The target is the LPS export ABC transporter periplasmic protein LptC from Bacteroidota: MKIKIILTMLSFAVLIACNTKDNRSFVPGIYINNTSGNYSIADDTLNIQASVGNRFTIERKTGFNLIRNGKKEKREHETESWNAILDEKIGVLTETKRGKSLIFYPDSNMLMIGKRVYKKLN

The starting binder is a nanobody (VHH) of 115 residues: QVQLVESGGALVQPGGSLRLSCAASGFDFDYKSMRWYRQAPGKEREWVAGMYGSSGSTSYEDSVKGRFTISRDDARNTVYLQMNSLKPEDTAVYYCNVFDFDHYWGQGTQVTVSS

Residues are numbered sequentially along each chain, not by an antibody scheme. Every structure and outcome here is computed, and none is measured.

The site lies mostly on the target's strands. It includes a hydrophobic patch at Phe64 and Leu66, an acidic stretch of Glu76, Glu78 and Glu80, and a loop carrying Tyr39 next to Ser40. Target Arg60, Lys97, Arg98, Lys100 and Arg116 supply positive charge. The nanobody engages this surface chiefly through CDR1 and CDR3. Each mutant is made from the running best, which at first is the starting design.

## Mutant 1: all three CDRs

In Asp28Asn/Tyr52His/Asp100Thr/Phe101Asn, the replaced aspartates form salt bridges, binder Asp28 with target Lys97 and binder Asp100 with target Arg60 and Arg98. Binder Tyr52 rests on target Glu76, and Phe101 lies among target Arg60, Trp82, Lys100, Ile113, Arg116 and Tyr118.

This variant is predicted to bind the target less avidly than the running best. No reliable pose emerges. Losing the salt bridges and aromatic packing is a plausible cause, but the changes cannot be judged separately.

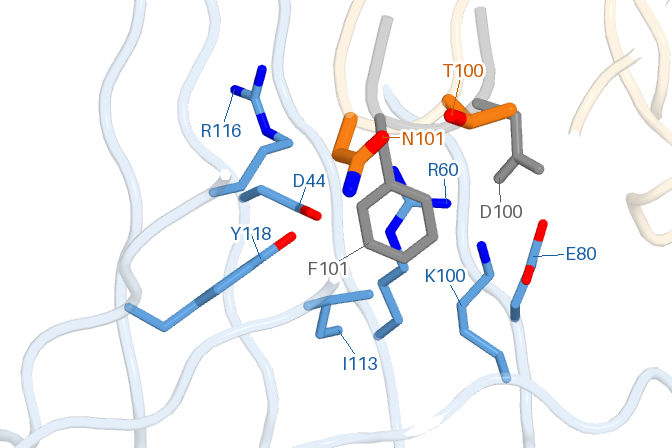
Phe101Asn and Asp100Thr near target Arg60, Glu80 and Arg116, with old side chains in gray, new ones in orange and target residues in blue. The close-ups each come from a single predicted structure, whose polar contacts are dashed; the discussion ignores those that don't recur across predictions.

## Mutant 2: position 32

Lys32Tyr removes a CDR1 lysine that pairs with target Glu78 and Glu80, close to the like charge of Arg60. As a variant of the running best, it is predicted to be a weaker binder. Its placement is uncertain, but the result suggests that attraction to the glutamates outweighs repulsion from the arginine.

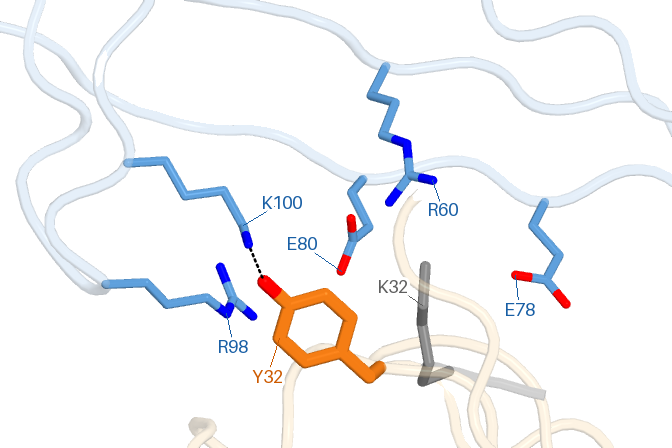
Lys32Tyr beside target Arg60, Glu78 and Glu80.

## Mutant 3: all three CDRs

Lys32Tyr/Met34Arg/Gly53Ala/Asp102Gly alters the same lysine together with binder Asp102, which forms a salt bridge with target Arg116. Binder Met34 and Gly53 have no consistent target contact.

The short version for this mutant: likely worse binding. The complex is not confidently modelled. Lys32Tyr is unfavorable alone and may suffice to explain the result.

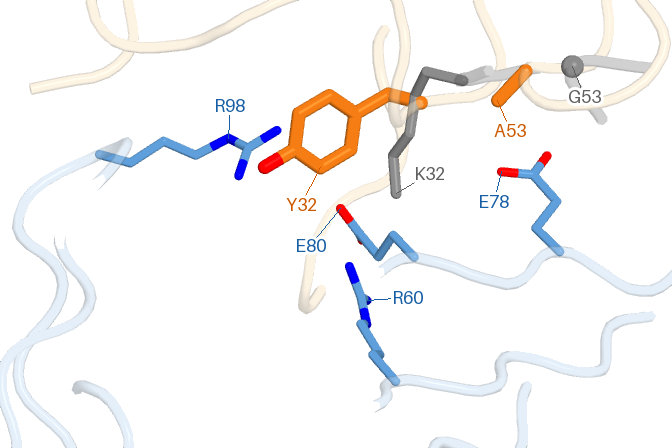
Lys32Tyr and Gly53Ala with target Arg60, Glu78, Glu80 and Arg98.

## Mutant 4: CDR1 and CDR3

Arg35Val/Phe101Ile/His103Tyr/Tyr104Met replaces the well-packed Phe101 and three other binder residues. Arg35 lies across target Phe64 and Leu66 and pairs with Glu76 and Glu78. His103 rests on target Tyr39 and Ser40, hydrogen bonding to the latter, while Tyr104 makes no lasting contact.

Applied to this binder, the combination is predicted to be detrimental to binding. Without a dependable pose, the loss cannot be traced to any one change.

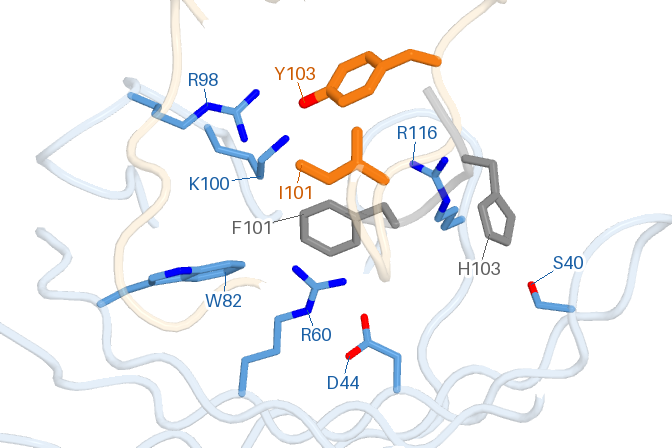
Phe101Ile and His103Tyr, laid onto the earlier design's pose, near target Ser40, Trp82 and Arg116.

## Mutant 5: positions 26, 27 and 101

Gly26Lys/Phe27Ser/Phe101Tyr adds a hydroxyl to the ring at binder position 101 and alters the start of CDR1. There, the Gly26 backbone hydrogen bonds to target Arg98, which Phe27 only grazes.

As far as binding goes, the set is expected to be detrimental. The new contacts are unresolved, though a lysine near target Arg98 could be repelled and the hydroxyl may be hard to accommodate.

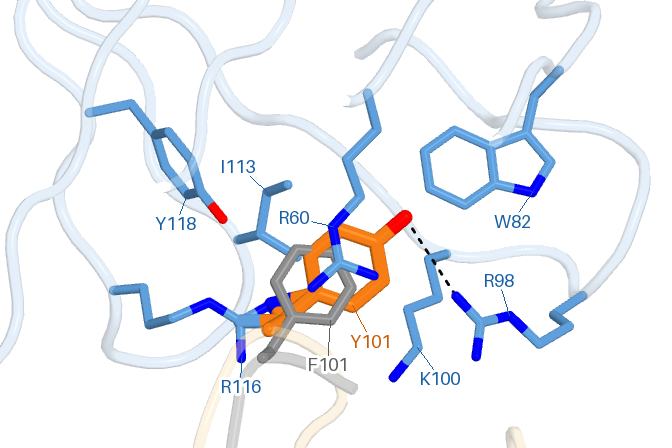
Phe101Tyr among target Arg60, Trp82, Ile113, Arg116 and Tyr118.

## Mutant 6: position 26

Gly26Trp changes only the binder glycine whose backbone bonds to target Arg98. For this change, predicted binding is lower. No clear binding mode is found. A bulky indole may crowd the arginine or disturb a loop shape that glycine permits.

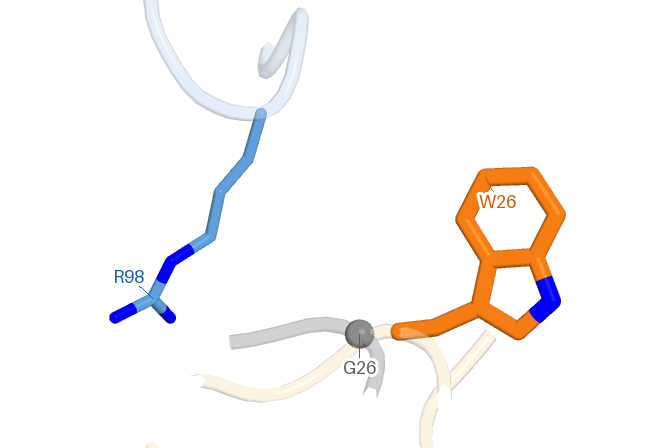
Gly26Trp next to target Arg98.

## Mutant 7: position 28

Asp28Tyr replaces the CDR1 aspartate that lies against target Lys97 and pairs with it, close to the like charge of Glu80. The variant is predicted to bind less avidly than the running best. Its pose is uncertain, but tyrosine may offer too little to repay the lost salt bridge.

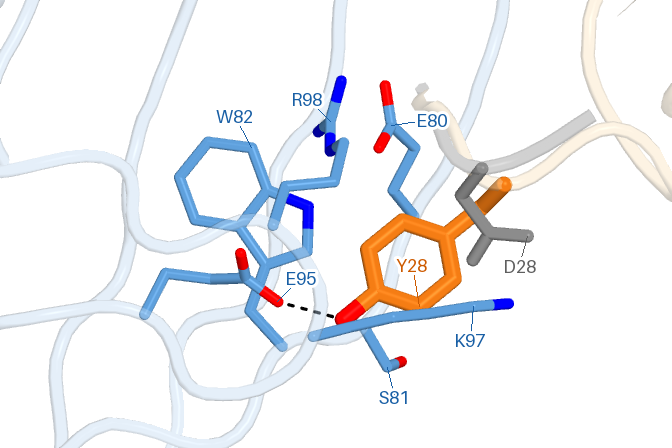
Asp28Tyr near target Glu80, Lys97 and Arg98.

## Mutant 8: CDR1 and CDR3

Asp28Glu/Lys32Tyr/Phe101Asp/His103Phe alters the binder residues that meet, respectively, target Lys97, the acidic stretch, the pocket around Trp82 and the Tyr39 loop.

As a variant of the running best, it is computed to be a weaker binder, with no trustworthy pose. It includes the unfavorable Lys32Tyr, and placing a carboxylate where a phenyl ring packs may add a further cost.

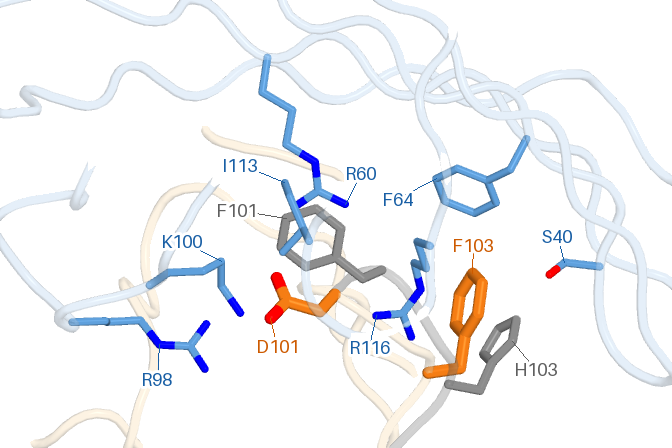
Phe101Asp and His103Phe, superimposed on the earlier design's pose, with target Ser40, Arg60, Phe64 and Arg116.

## Mutant 9: position 103

His103Trp enlarges the CDR3 ring that sits against target Tyr39 and hydrogen bonds to Ser40. The short version for His103Trp: likely worse binding. The model does not settle on a pose. Tryptophan may be too large to keep the hydrogen bonding geometry beside this loop.

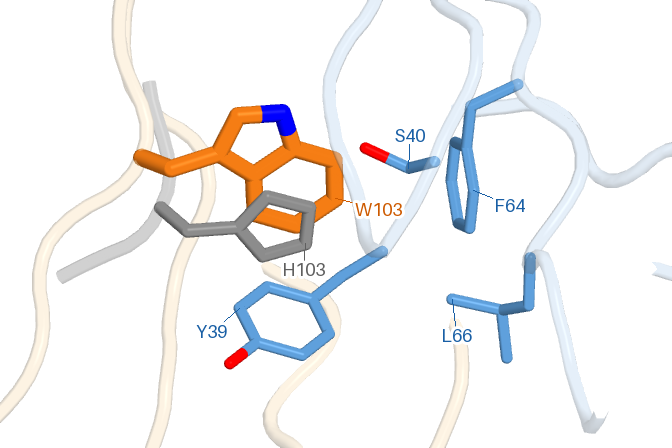
His103Trp with target Tyr39, Ser40, Phe64 and Leu66.

## Mutant 10: position 35

Arg35Leu removes the CDR1 arginine that covers target Phe64 and Leu66 and forms salt bridges with Glu76 and Glu78. Applied to this binder, it is predicted to be highly beneficial for binding, and the mutant becomes the running best.

Leu35 contacts target Leu66. Elsewhere, binder Lys32, Tyr37 and Tyr52 gain packing against target Glu78, Tyr39 and Leu66, respectively, while binder Gly26 loses its bond to target Arg98. The hydrophobic patch probably prefers a nonpolar partner, since burying an arginine can cost more than its salt bridges return.

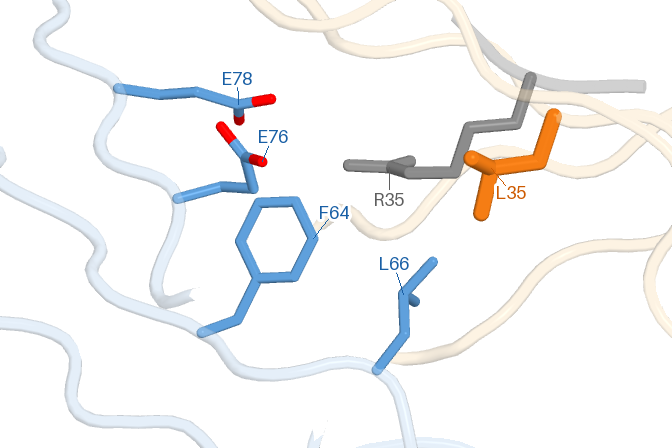
Arg35Leu facing target Phe64, Leu66, Glu76 and Glu78.

## Mutant 11: CDR2 and CDR3

Tyr52Phe/Phe99Leu/Asp100Trp changes binder Tyr52, which touches target Leu66 and Glu76, and binder Phe99, which touches target Ala42, Thr62 and Phe64. Binder Asp100 pairs with target Arg60 and Arg98 but lies near Glu80.

As far as binding goes, the set is predicted to be neutral, and it is not carried forward. Phe52 adds contact with target Phe64, the only partner Leu99 retains. Trp100 trades the salt bridges for a hydrogen bond to target Glu80 and packing against target Lys100. Gains and losses may cancel.

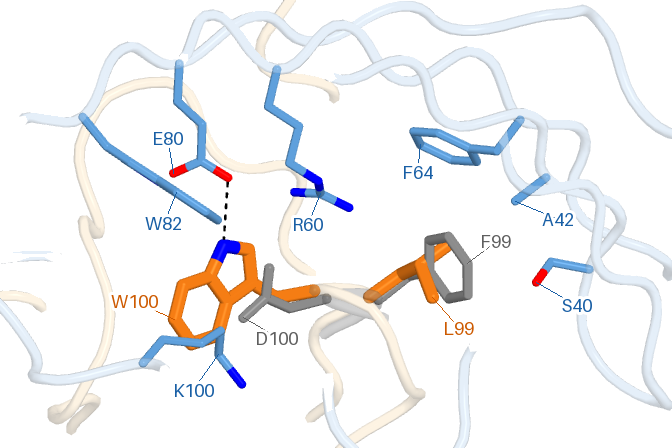
Phe99Leu and Asp100Trp near target Arg60, Phe64, Glu80 and Lys100.

## Mutant 12: CDR1 and CDR2

Tyr31Asn/Leu35Phe/Ser54Asn revisits the binder leucine resting on target Leu66. Binder Tyr31 only brushes target Glu78, and Ser54 has no stable contact.

For this mutant, predicted binding is higher, and it becomes the running best. Phe35 reaches target Phe64 as well as Leu66, and Asn54 hydrogen bonds to the backbone of target His77, while Asn31 stays peripheral. Fuller coverage of the hydrophobic patch and the new bond may both contribute.

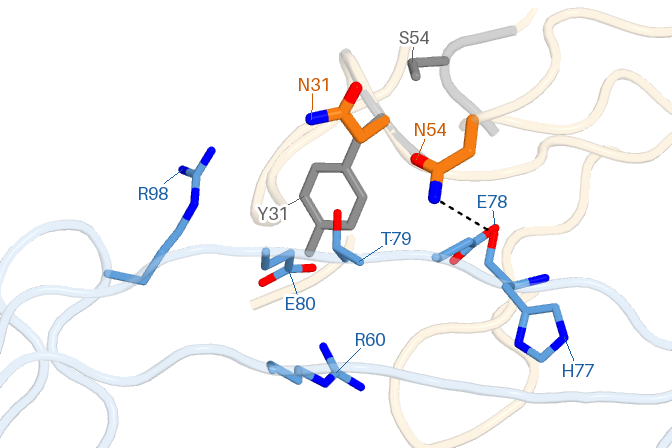
Tyr31Asn and Ser54Asn alongside target His77, Glu78 and Thr79.

## Mutant 13: CDR1 and CDR2

Gly26Ala/Lys32Glu/Tyr52Lys/Gly53Glu reverses the binder charge paired with target Glu78 and Glu80 and removes the ring on target Glu76. Binder Gly26 and Gly53 have only marginal contact with target Arg98 and Glu78, respectively.

This variant is expected to bind far less avidly than the running best. No reliable complex is obtained. Repulsion between the new glutamates and the target's acidic stretch is a reasonable inference.

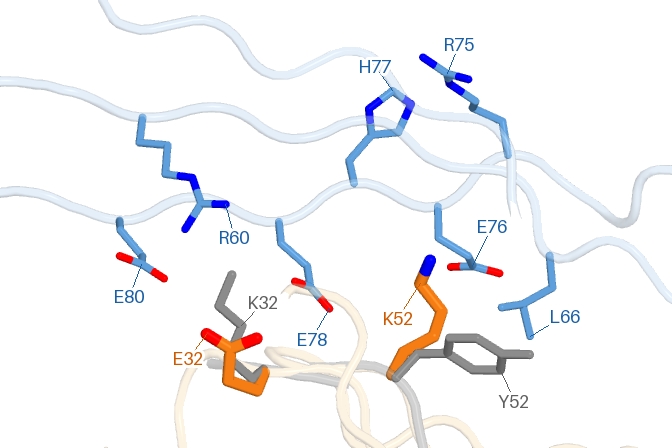
Lys32Glu and Tyr52Lys, laid onto the earlier design's pose, near target Glu76, Glu78 and Glu80.

## Mutant 14: position 103

His103Glu puts an acid in place of the binder histidine on target Tyr39 and Ser40. As a variant of the running best, it is predicted to be a much weaker binder.

Glu103 lies against target Gly37 and Tyr39 and hydrogen bonds to the Ser40 side chain and the backbone of Tyr39 and Ser40. These contacts look favorable and do not explain the result. The cost may lie elsewhere in CDR3, where Phe99 shifts from target Phe64 to Thr35 and Asp102 loses its salt bridge with target Arg116.

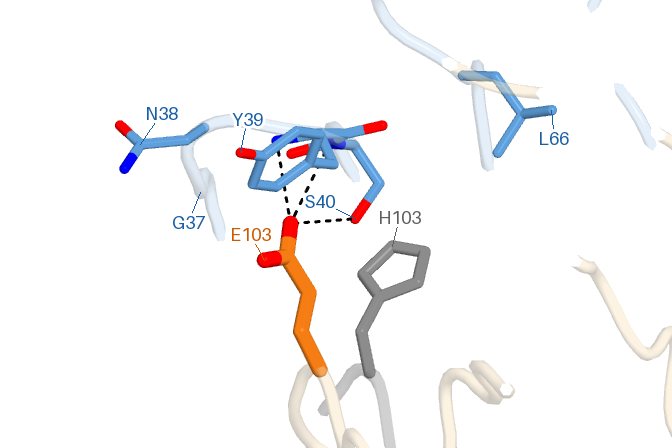
His103Glu beside target Gly37, Asn38, Tyr39 and Ser40.

## Mutant 15: position 102

Asp102Gly removes the CDR3 side chain paired with target Arg116. The short version for Asp102Gly: likely worse binding. Gly102 makes no persistent contact, and binder Phe101 loses touch with target Lys100, although Phe99 gains target Thr62. The missing salt bridge and a more flexible loop are probable causes.

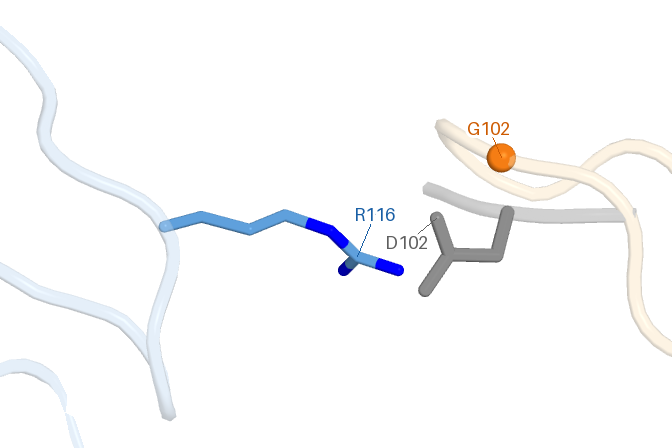
Asp102Gly opposite target Arg116.

## Mutant 16: CDR2 and CDR3

Asn54Ser/Phe99Ile/Phe101Pro/His103Glu reverts the binder asparagine bonded to target His77 and rebuilds CDR3. Beforehand, Phe99 touches target Ala42 and Phe64, Phe101 occupies the pocket around target Trp82, and His103 meets target Tyr39 and Ser40.

Applied to this binder, the combination is predicted to be highly beneficial for binding, and it becomes the running best.

Ile99 contacts target Ser40 and Phe64, and Pro101 contacts target Asp44 and Arg116. Glu103 hydrogen bonds along the target backbone from Asn38 to Ser40 and to the Ser40 side chain, whereas Ser54 gives up the His77 bond. Target Arg116 keeps its salt bridge with binder Asp102 and gains hydrogen bonds to binder Tyr104 and the Asp100 backbone.

His103Glu alone is strongly unfavorable, so its effect appears to depend on its neighbors. Proline and isoleucine may shape CDR3 so that it reaches the target's Tyr39 loop and Arg116 together, though neither is tested alone.

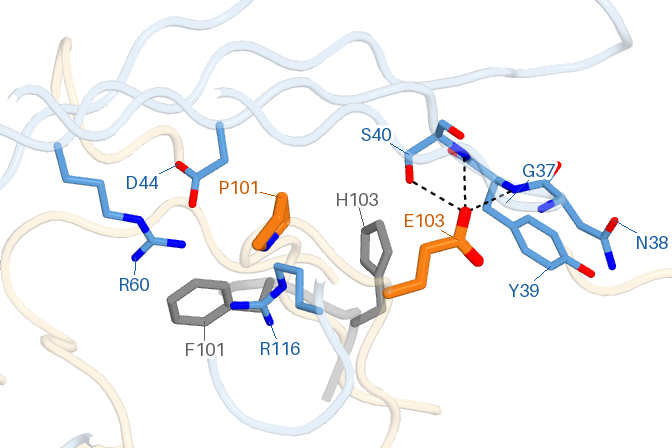
Phe101Pro and His103Glu with target Asn38, Tyr39, Ser40, Asp44 and Arg116.

## Mutant 17: positions 32, 35 and 101

Lys32His/Phe35Ile/Pro101Gln replaces the binder lysine paired with target Glu78, the ring on target Phe64 and Leu66, and the proline against target Asp44 and Arg116.

As far as binding goes, the set is expected to be strongly detrimental. No convincing pose is found. Histidine is mostly uncharged, isoleucine covers less surface and glutamine frees the backbone, so any of them could contribute.

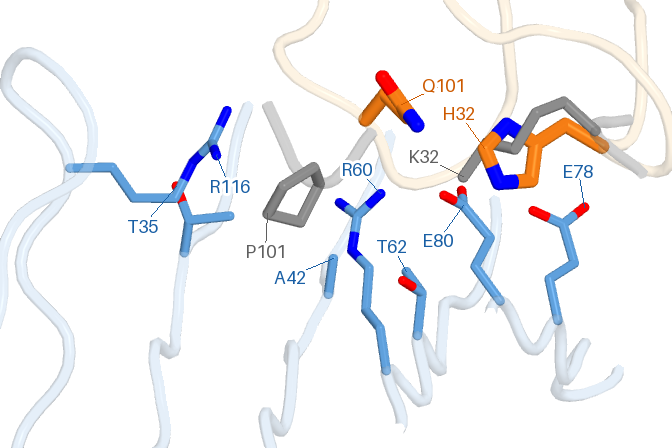
Lys32His and Pro101Gln, superimposed on the earlier design's pose, near target Arg60, Glu78, Glu80 and Arg116.

## The final design

Mutant 16 is the best design overall and is predicted to bind far better than the start, from which it differs by Tyr31Asn/Arg35Phe/Phe99Ile/Phe101Pro/His103Glu. Its interface is modelled with confidence.

Its sequence is: QVQLVESGGALVQPGGSLRLSCAASGFDFDNKSMFWYRQAPGKEREWVAGMYGSSGSTSYEDSVKGRFTISRDDARNTVYLQMNSLKPEDTAVYYCNVIDPDEYWGQGTQVTVSS

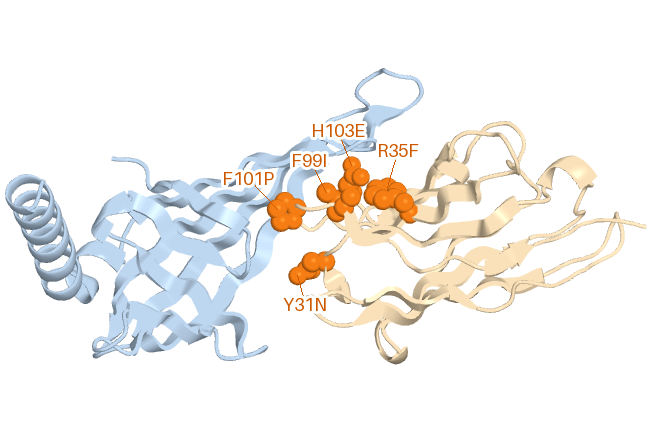
The whole final complex, with the target in pale blue, the binder in pale orange and side chains that differ from the start as orange spheres.

## What the target wants

In CDR1, the predictions favor a hydrophobic side chain at position 35, leucine or phenylalanine, over the target's Phe64 and Leu66 patch. Arg35Leu is the only single change here that improves predicted binding. Valine and isoleucine appear there only in unfavorable combinations, so their own effects are unknown. The predictions also favor keeping Lys32 opposite target Glu78, where binder Ser33 adds hydrogen bonding.

In CDR3, they favor Ile99, Pro101 and Glu103 as a set: a compact hydrophobic residue at target Phe64, a rigid one beside target Arg116 and a hydrogen bond acceptor at the target's Tyr39 loop. Binder Asp100 and Asp102 pair with target Arg60 and Arg116, respectively. Asp102 appears worth keeping, while Asp100 is replaceable in one neutral combination. Framework residues complete the interface, with Tyr37, Arg45 and Trp105 around target Tyr39 and Trp47 against target Arg68.

The predictions disfavor tryptophan at binder position 26 or 103, tyrosine at 28 or 32, glycine at 102, and Glu103 introduced alone. Acids facing the target's glutamates also look risky, although that evidence comes from a combined mutant.